Side-chain substitutions in a nanobody against Igag_1409

The target is the DNA-binding protein Igag_1409 from Ignisphaera, modelled with this sequence: MEMDSYNDEEVAALLEKQYRELLMRRRELERRRLEKEAEEARRQEILRTILTPEARERLANIKLVRPEIAKAVEDRLIVLALQGRINRPITDEELKAILSEIYEKTRREFRISIREK

The starting binder is a nanobody, numbered sequentially along its chain: QVQLQESGGGLVQAGGSLRLSCAASGRTLSRNAVGWYRQAPGKEREFVATIREHDDTDYADSVKGRFTISRDNAKNTVYLQMNSLKPEDTAVYYCAADVWLLFSNLGRRAENYEYWGQGTQVTVSS

Structure prediction before any mutation:
Amino acid sequence: MEMDSYNDEEVAALLEKQYRELLMRRRELERRRLEKEAEEARRQEILRTILTPEARERLANIKLVRPEIAKAVEDRLIVLALQGRINRPITDEELKAILSEIYEKTRREFRISIREK
Amino acid sequence: QVQLQESGGGLVQAGGSLRLSCAASGRTLSRNAVGWYRQAPGKEREFVATIREHDDTDYADSVKGRFTISRDNAKNTVYLQMNSLKPEDTAVYYCAADVWLLFSNLGRRAENYEYWGQGTQVTVSS
Repeated sequence: MEMDSYNDEEVAALLEKQYRELLMRRRELERRRLEKEAEEARRQEILRTILTPEARERLANIKLVRPEIAKAVEDRLIVLALQGRINRPITDEELKAILSEIYEKTRREFRISIREK
Repeated sequence: QVQLQESGGGLVQAGGSLRLSCAASGRTLSRNAVGWYRQAPGKEREFVATIREHDDTDYADSVKGRFTISRDNAKNTVYLQMNSLKPEDTAVYYCAADVWLLFSNLGRRAENYEYWGQGTQVTVSS
């Protein structure tokens, strides 16, 4: 394709169109970022009301080592809270029971995976 | 491996009593919500009773006043005392346990329980 087939007005229009598309994309990404930040703040507020301080500390420590487990627990607790299924703050002992359950399931799946190799 | 084992079923005349036991191996039932369900032939599994932390109990209307669920943590066992039995109580009785229901009031729904026993037959003759 020969580039000298474009005149200055056509090049300017093309660049303006690309700039408008970029600007629209930036505005959409910023909107999504703000929505995500607001949703994360809501999630943390829910977790703060449904977990005792000791339970929150345990979950924070788990997040440092096994963030995927911490996220799975948080996601499920938030679902239960939004459904009205949690009537009082979850204690550290109750959180340990949940974590023990997840750990046992993970060990079981690991053993099955090794056997299949 | 968590296994739940029901026992205490059998044949009893109407008006009689039975005590079902649910014992667990590999899991401490005191850290679980425990429920009893029953299933008669051709019917769906039906909620009977549940027990949660601090012996918080709930019963189906059809058994309230006649059945009592209780927990013995020292023996790692949950009991269902069934009094004034009726032919309508004839079913296979299952125990179930779940850790997420320990702090929740949704123990009436069978799909919320992770672990299930194999069941024990209760037959009440007229």

All the structures and binding outcomes that follow come from computation, and none has been measured.

The first candidate changes the binder's Asn112 to Tyr. This asparagine sits in CDR3, the third of the nanobody's binding loops, and has no consistent contact with the target. Engineered into the starting design, the substitution is predicted to leave binding about the same. The tyrosine rests against the target's Arg85, but that contact apparently adds little in this setting. The starting design remains the reference, meaning the best design so far and the one on which each candidate is built.

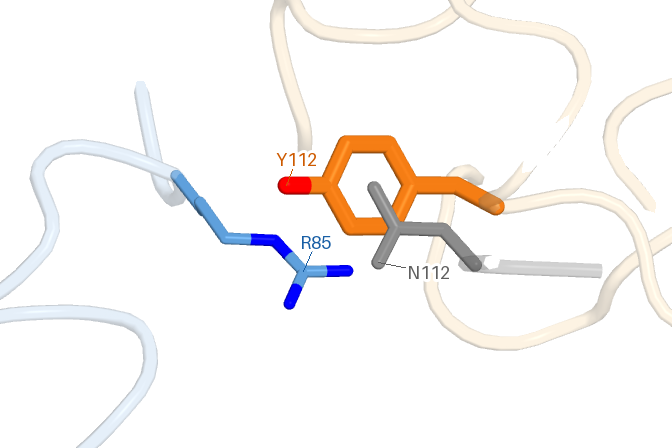
Asn112 to Tyr beside the target's Arg85, with the old side chain in gray, the new one in orange and the target residue in blue. Dashes in these pictures mark polar contacts in a single prediction; only those that persist from model to model count as bonds in the text.

The next candidate pairs two CDR3 substitutions, Val99 to Ile and Asn105 to Leu. Val99 lies against the target's Ala97, Ile98 and Glu101, while Asn105 only grazes its Gly84, Arg85 and Asn87. With both changes, predicted binding comes out weaker than for the reference, and the pair is dropped. The binder cannot be placed reliably, so there are no new contacts to read. Isoleucine may crowd a snug site, or leucine may suit a polar loop poorly, but the two effects cannot be separated.

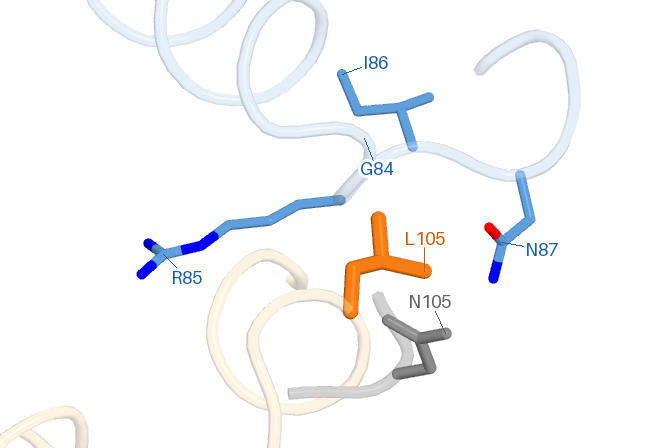
Asn105 to Leu, laid onto the reference pose, with the target's Gly84, Arg85, Ile86 and Asn87.

Phe103 to Tyr adds a hydroxyl to a CDR3 ring that nestles among the target's Leu77, Ile86, Ile90, Glu94 and Ile98. Once this substitution is made, the binder is expected to grip more loosely than the reference does, so Phe103 stays. No dependable bound structure emerges. The surroundings are mostly hydrocarbon, and the likely cost is burying a polar group without a good hydrogen-bond partner.

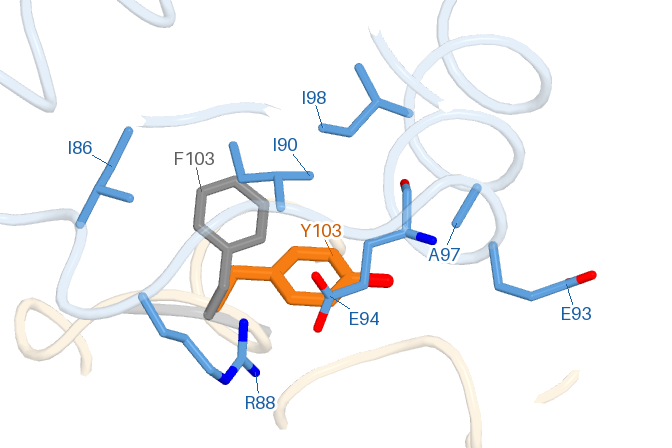
Phe103 to Tyr, laid onto the reference pose, among target residues including Ile86, Ile90, Glu94 and Ile98.

Tyr115 to Asn alters the end of CDR3, where the tyrosine both leans on the target's Glu101 and hydrogen-bonds to it. Built into the reference, the substitution loosens predicted binding and is not kept. How this candidate would dock is uncertain. Asparagine can also form hydrogen bonds, but it is probably too short to reach the glutamate and has no ring to lay against it.

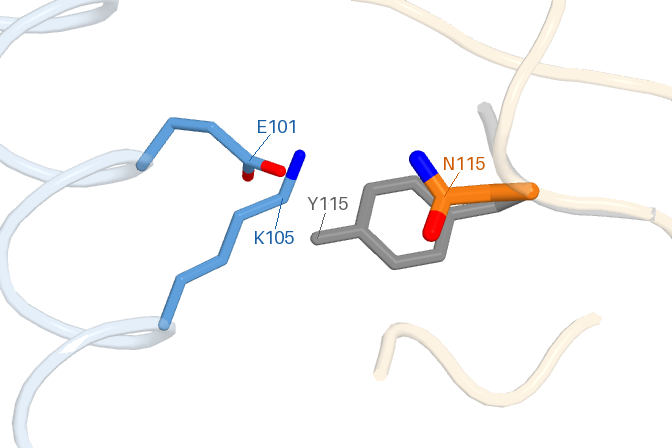
Tyr115 to Asn, superimposed on the reference pose, near the target's Glu101 and Lys105.

Leu106 to Asp puts a negative charge in CDR3, where the leucine touches the target's Arg85. With aspartate here, computed binding comes out stronger than for the reference. Asp106 still lies against Arg85 and now forms a salt bridge with it, which plausibly explains the gain. Hydrogen bonds also appear from the binder's Arg31 to the target's Ser100, and between the backbone of the binder's Leu102 and the target's Arg88. This candidate becomes the reference.

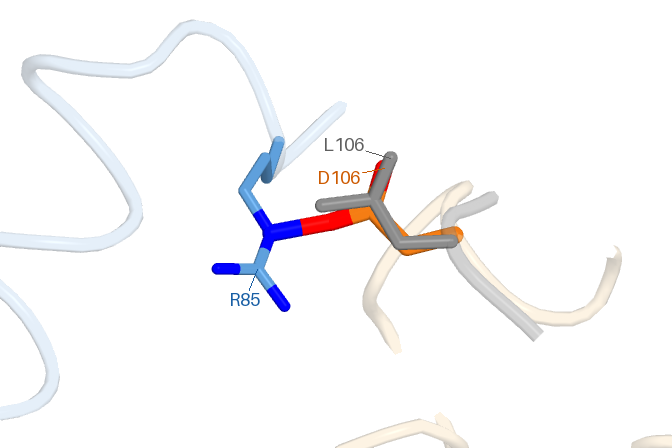
Leu106 to Asp next to the target's Arg85.

In CDR1, Asn32 to Tyr replaces a residue that makes no lasting contact with the target. Once the change is made, the binder is predicted to hold on more tightly than the reference does. Tyr32 lies against the target's Glu101 and hydrogen-bonds to it, so the longer side chain seems to span a gap that asparagine could not. The binder's Gln1 also picks up contact with the target's Arg108, and the binder's Arg27 with the target's Glu104. Tyr32 is carried forward.

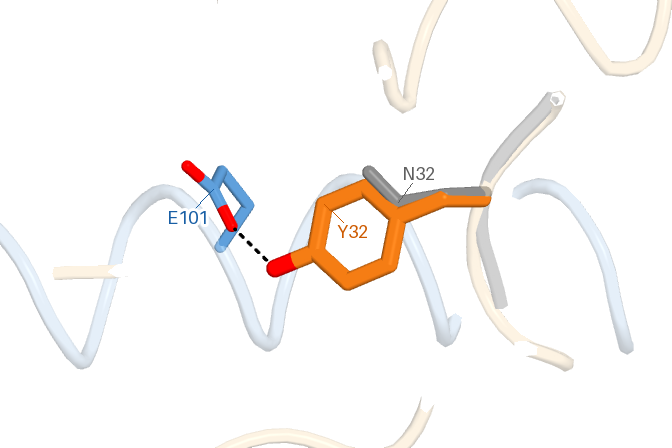
Asn32 to Tyr next to the target's Glu101.

Trp100 to Phe swaps one aromatic residue for another in CDR3, where the tryptophan covers the target's Arg76, Leu77 and Ile98. Introduced into the reference, it weakens predicted binding sharply, and Trp100 is retained. The model gives no trustworthy arrangement for the complex. Phenylalanine has less reach than tryptophan and no polar group on its ring, and either loss could matter beside this partly charged patch.

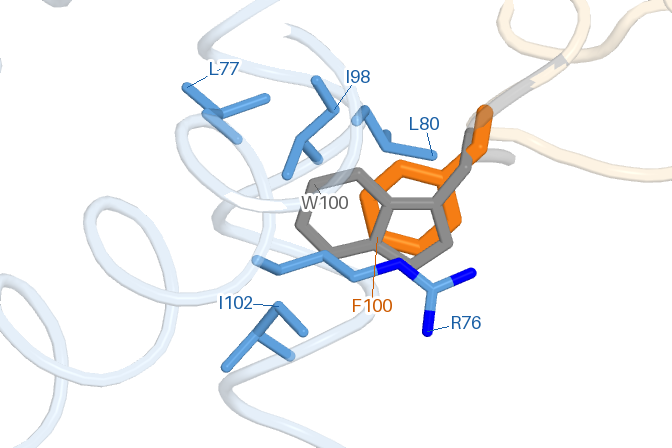
Trp100 to Phe with the target's Arg76, Leu77, Leu80, Ile98 and Ile102.

Phe103 to Glu returns to the CDR3 ring, which in the current reference touches the target's Leu77, Leu80, Ile86, Ile90, Glu94 and Ile98. With glutamate, modelled binding comes out far weaker, and the substitution is discarded. Again the binder finds no convincing placement. A carboxylate would be costly to bury among leucines and isoleucines, and the target's Glu94 may repel it. Together with the tyrosine result, this suggests that the pocket favors a wholly nonpolar side chain.

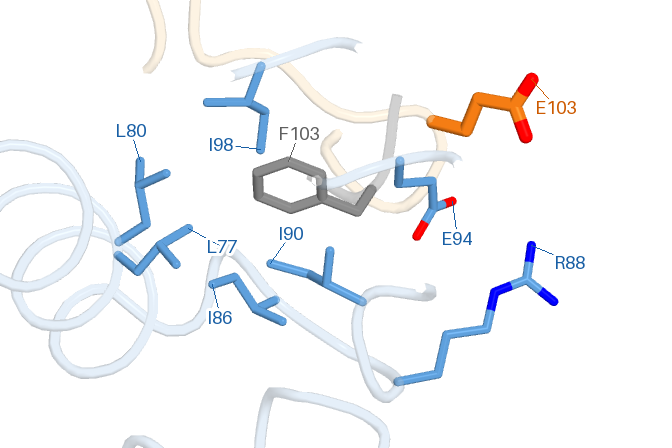
Phe103 to Glu among target residues including Leu77, Leu80, Ile86, Ile90, Glu94 and Ile98.

Another candidate combines Tyr32 to Leu in CDR1 with Trp100 to Tyr in CDR3. Tyr32 touches and hydrogen-bonds to the target's Glu101, and Trp100 rests on the target's Arg76, Leu77 and Ile98. Once both are replaced, the binder is expected to grip more loosely than the reference, which stays as it is. Leu32 only brushes Glu101, while Tyr100 keeps Arg76 and Ile98 and trades Leu77 for Leu80. The lost hydrogen bond is a plausible cause, though this pair alone cannot show which substitution is responsible.

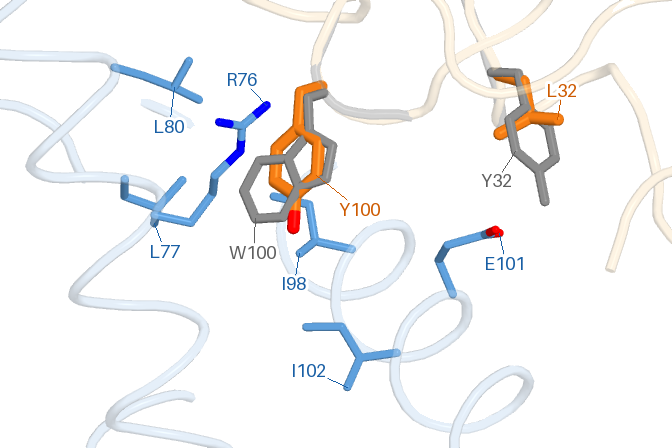
Trp100 to Tyr and Tyr32 to Leu, with target residues including Arg76, Leu77, Leu80, Ile98 and Glu101.

Trp100 to Tyr is then made alone, at the same site against the target's Arg76, Leu77 and Ile98. Engineered into the reference, it roughly preserves predicted binding. The tyrosine keeps all of those neighbors and adds Leu80. Elsewhere, the binder's Arg31 and Asn105 settle against the target's Ser100 and Asn87 respectively, while its Gln1 leaves the target's Arg108. The hydroxyl may supply reach or polarity that phenylalanine lacks, and the result points to Tyr32 to Leu as the likely liability in the previous pair. The reference keeps Trp100.

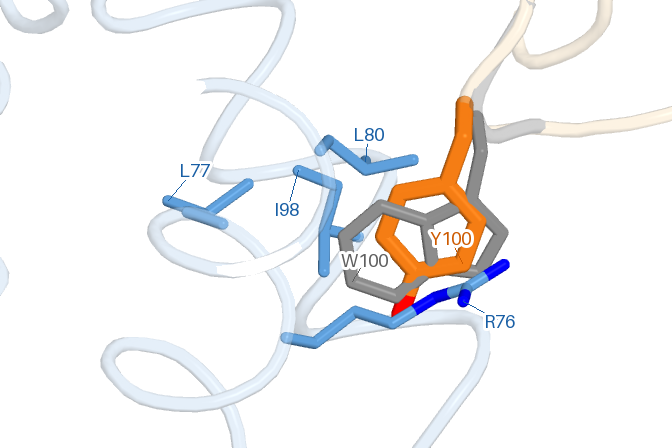
Trp100 to Tyr with the target's Arg76, Leu77, Leu80 and Ile98.

Arg31 to Asp reverses a charge in CDR1, where the arginine sits against the target's Ala97. With aspartate, computed binding comes out about equal to the reference, and the change is not adopted. Asp31 touches Ala97 too, and the binder's Arg27 gains contact with the target's Ser100. Neither side chain at position 31 forms a salt bridge with the target, which may be why the sign of the charge matters little.

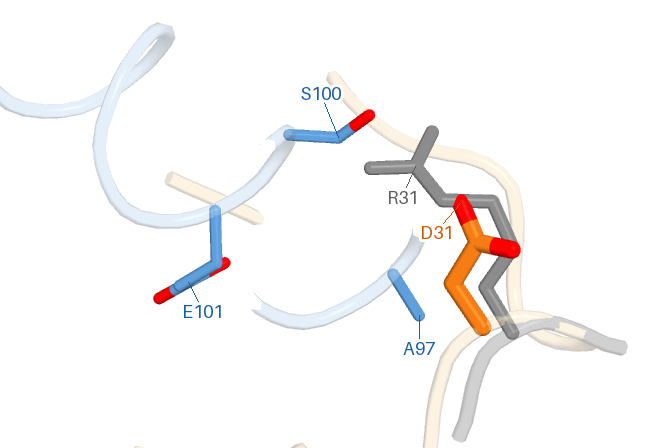
Arg31 to Asp near the target's Ala97, Ser100 and Glu101.

Asn112 to Tyr comes up again, now in a reference that carries Tyr32 and Asp106 and in which this CDR3 asparagine hydrogen-bonds to the target's Arg85. Once the substitution is made, the binder is predicted to grip more tightly, and it becomes the new reference. The tyrosine gives up the hydrogen bond and lies against Arg85, just as in the first candidate, so its contacts do not explain the different outcome. Perhaps the binder's Asp106 holds the arginine where a ring can make better use of it.

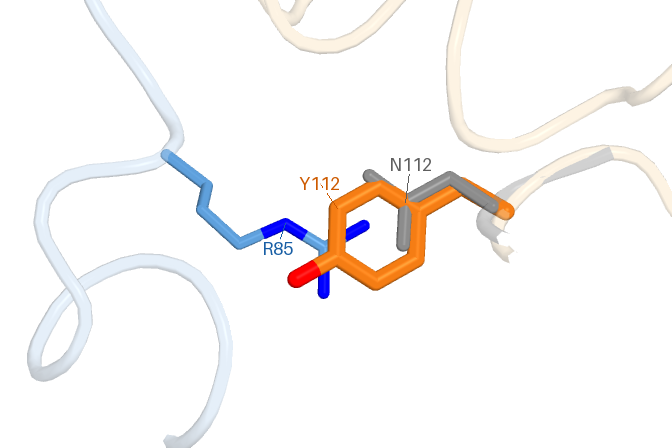
Asn112 to Tyr alongside the target's Arg85.

Tyr115 to Lys places a positive charge where the CDR3 tyrosine touches and hydrogen-bonds to the target's Glu101. Built into the reference, it loosens modelled binding, so Tyr115 stays. The lysine hardly meets Glu101, although the binder's Arg27 gains a hydrogen bond to the target's Ser100. An opposite charge on a flexible chain seems a poor replacement for a rigid ring with a well-placed hydroxyl, in keeping with the asparagine result here.

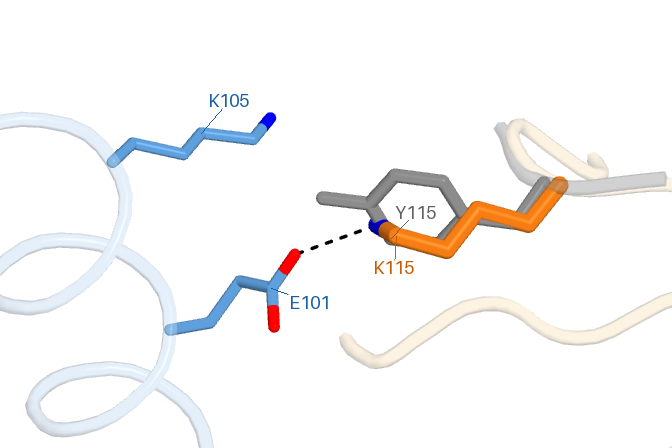
Tyr115 to Lys near the target's Glu101 and Lys105.

Glu114 to Gly removes a CDR3 side chain that forms a salt bridge with the target's Lys105 but also sits near the like charge of the target's Glu101. With glycine, predicted binding comes out weaker than for the reference, and Glu114 is kept. Gly114 has no stable contact with the target. The salt bridge probably outweighs the nearby repulsion, and glycine may also make the loop floppier.

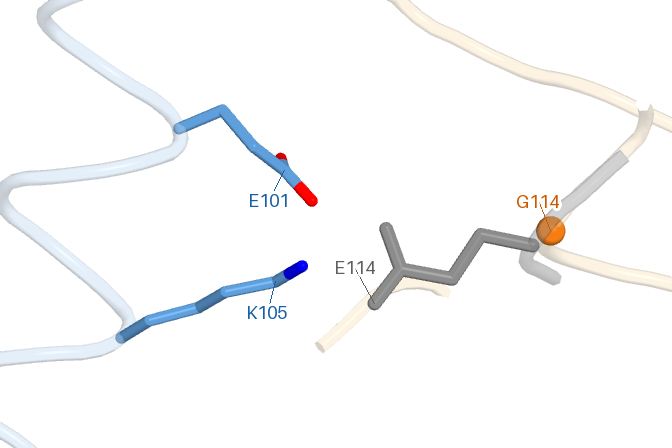
Glu114 to Gly near the target's Glu101 and Lys105.

Glu53 to Phe in CDR2 arrives together with Leu101 to Glu in CDR3. Glu53 forms a salt bridge with the target's Arg88 while lying close to the negative charge of its Glu94, and Leu101 only skims the target's Arg85. Once both substitutions are made, the binder is expected to grip more tightly than the reference does, and both are kept.

Phe53 lies against the target's Glu93 and Glu94, and the binder's new Glu101 forms a salt bridge with the target's Arg85. The binder's His54 now hydrogen-bonds to the target's Glu93, and the binder's Asn105 hydrogen-bonds to the backbone of the target's Gly84 and touches its Asn87. In exchange, the binder's Asp106 loses its packing and salt bridge with Arg85, and the binder's Arg31 leaves the target's Ala97. Relief of repulsion, added ring contact and a better-placed partner for Arg85 could all contribute, but neither substitution is tested alone.

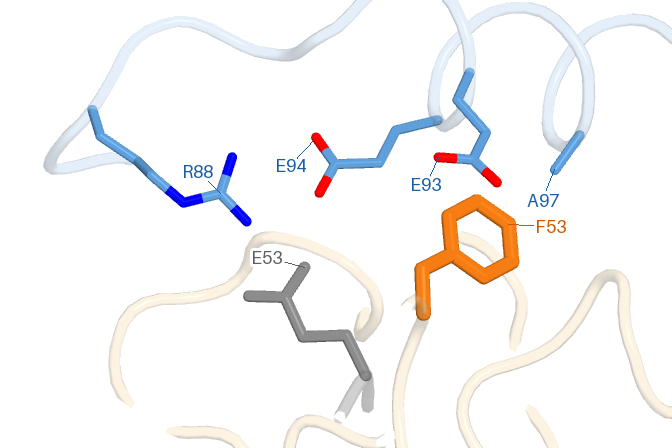
Glu53 to Phe with the target's Arg88, Glu93, Glu94 and Ala97.

This last candidate is the best overall, with a confidently modelled interface and predicted binding far stronger than that of the start. It carries Asn32 to Tyr, Glu53 to Phe, Leu101 to Glu, Leu106 to Asp and Asn112 to Tyr.

Its sequence is: QVQLQESGGGLVQAGGSLRLSCAASGRTLSRYAVGWYRQAPGKEREFVATIRFHDDTDYADSVKGRFTISRDNAKNTVYLQMNSLKPEDTAVYYCAADVWELFSNDGRRAEYYEYWGQGTQVTVSS

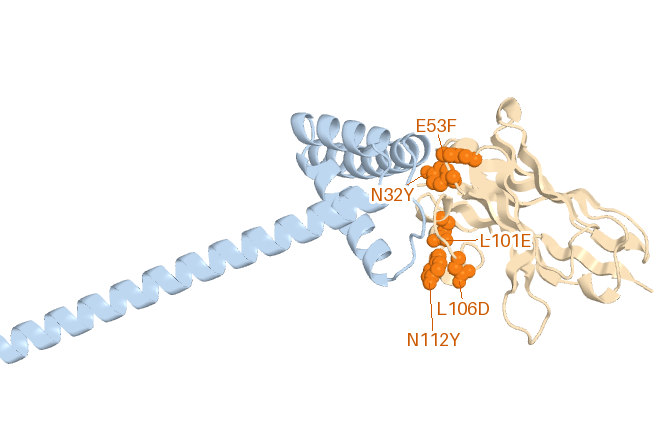
The whole final complex, with the target in pale blue, the binder in pale orange and the side chains that differ from the start as orange spheres.

Against this target, the predictions favor a hydrophobic center in CDR3. The binder's Phe103 fills the site lined by the target's Leu77, Leu80, Ile86, Ile90 and Ile98, with the binder's Val99 alongside and tryptophan or tyrosine at position 100. Around the target's Glu101, they favor tyrosines at binder positions 32 and 115, each offering a ring and a hydrogen bond. The binder's Arg27 forms a salt bridge to the same glutamate, and its Glu114 pairs with the target's Lys105.

Near the target's Arg85, the predictions favor an acidic partner, supplied first by binder position 106 and finally by 101, and a tyrosine at 112 whose benefit depends on the rest of the design. Phenylalanine at binder position 53 is favored at least in combination with glutamate at 101, while position 31 accepts either charge. The changes to avoid, by these predictions, are polar or charged groups at binder position 103, phenylalanine at 100, glycine at 114, asparagine or lysine at 115, the pairing of Ile99 with Leu105, and probably leucine at 32.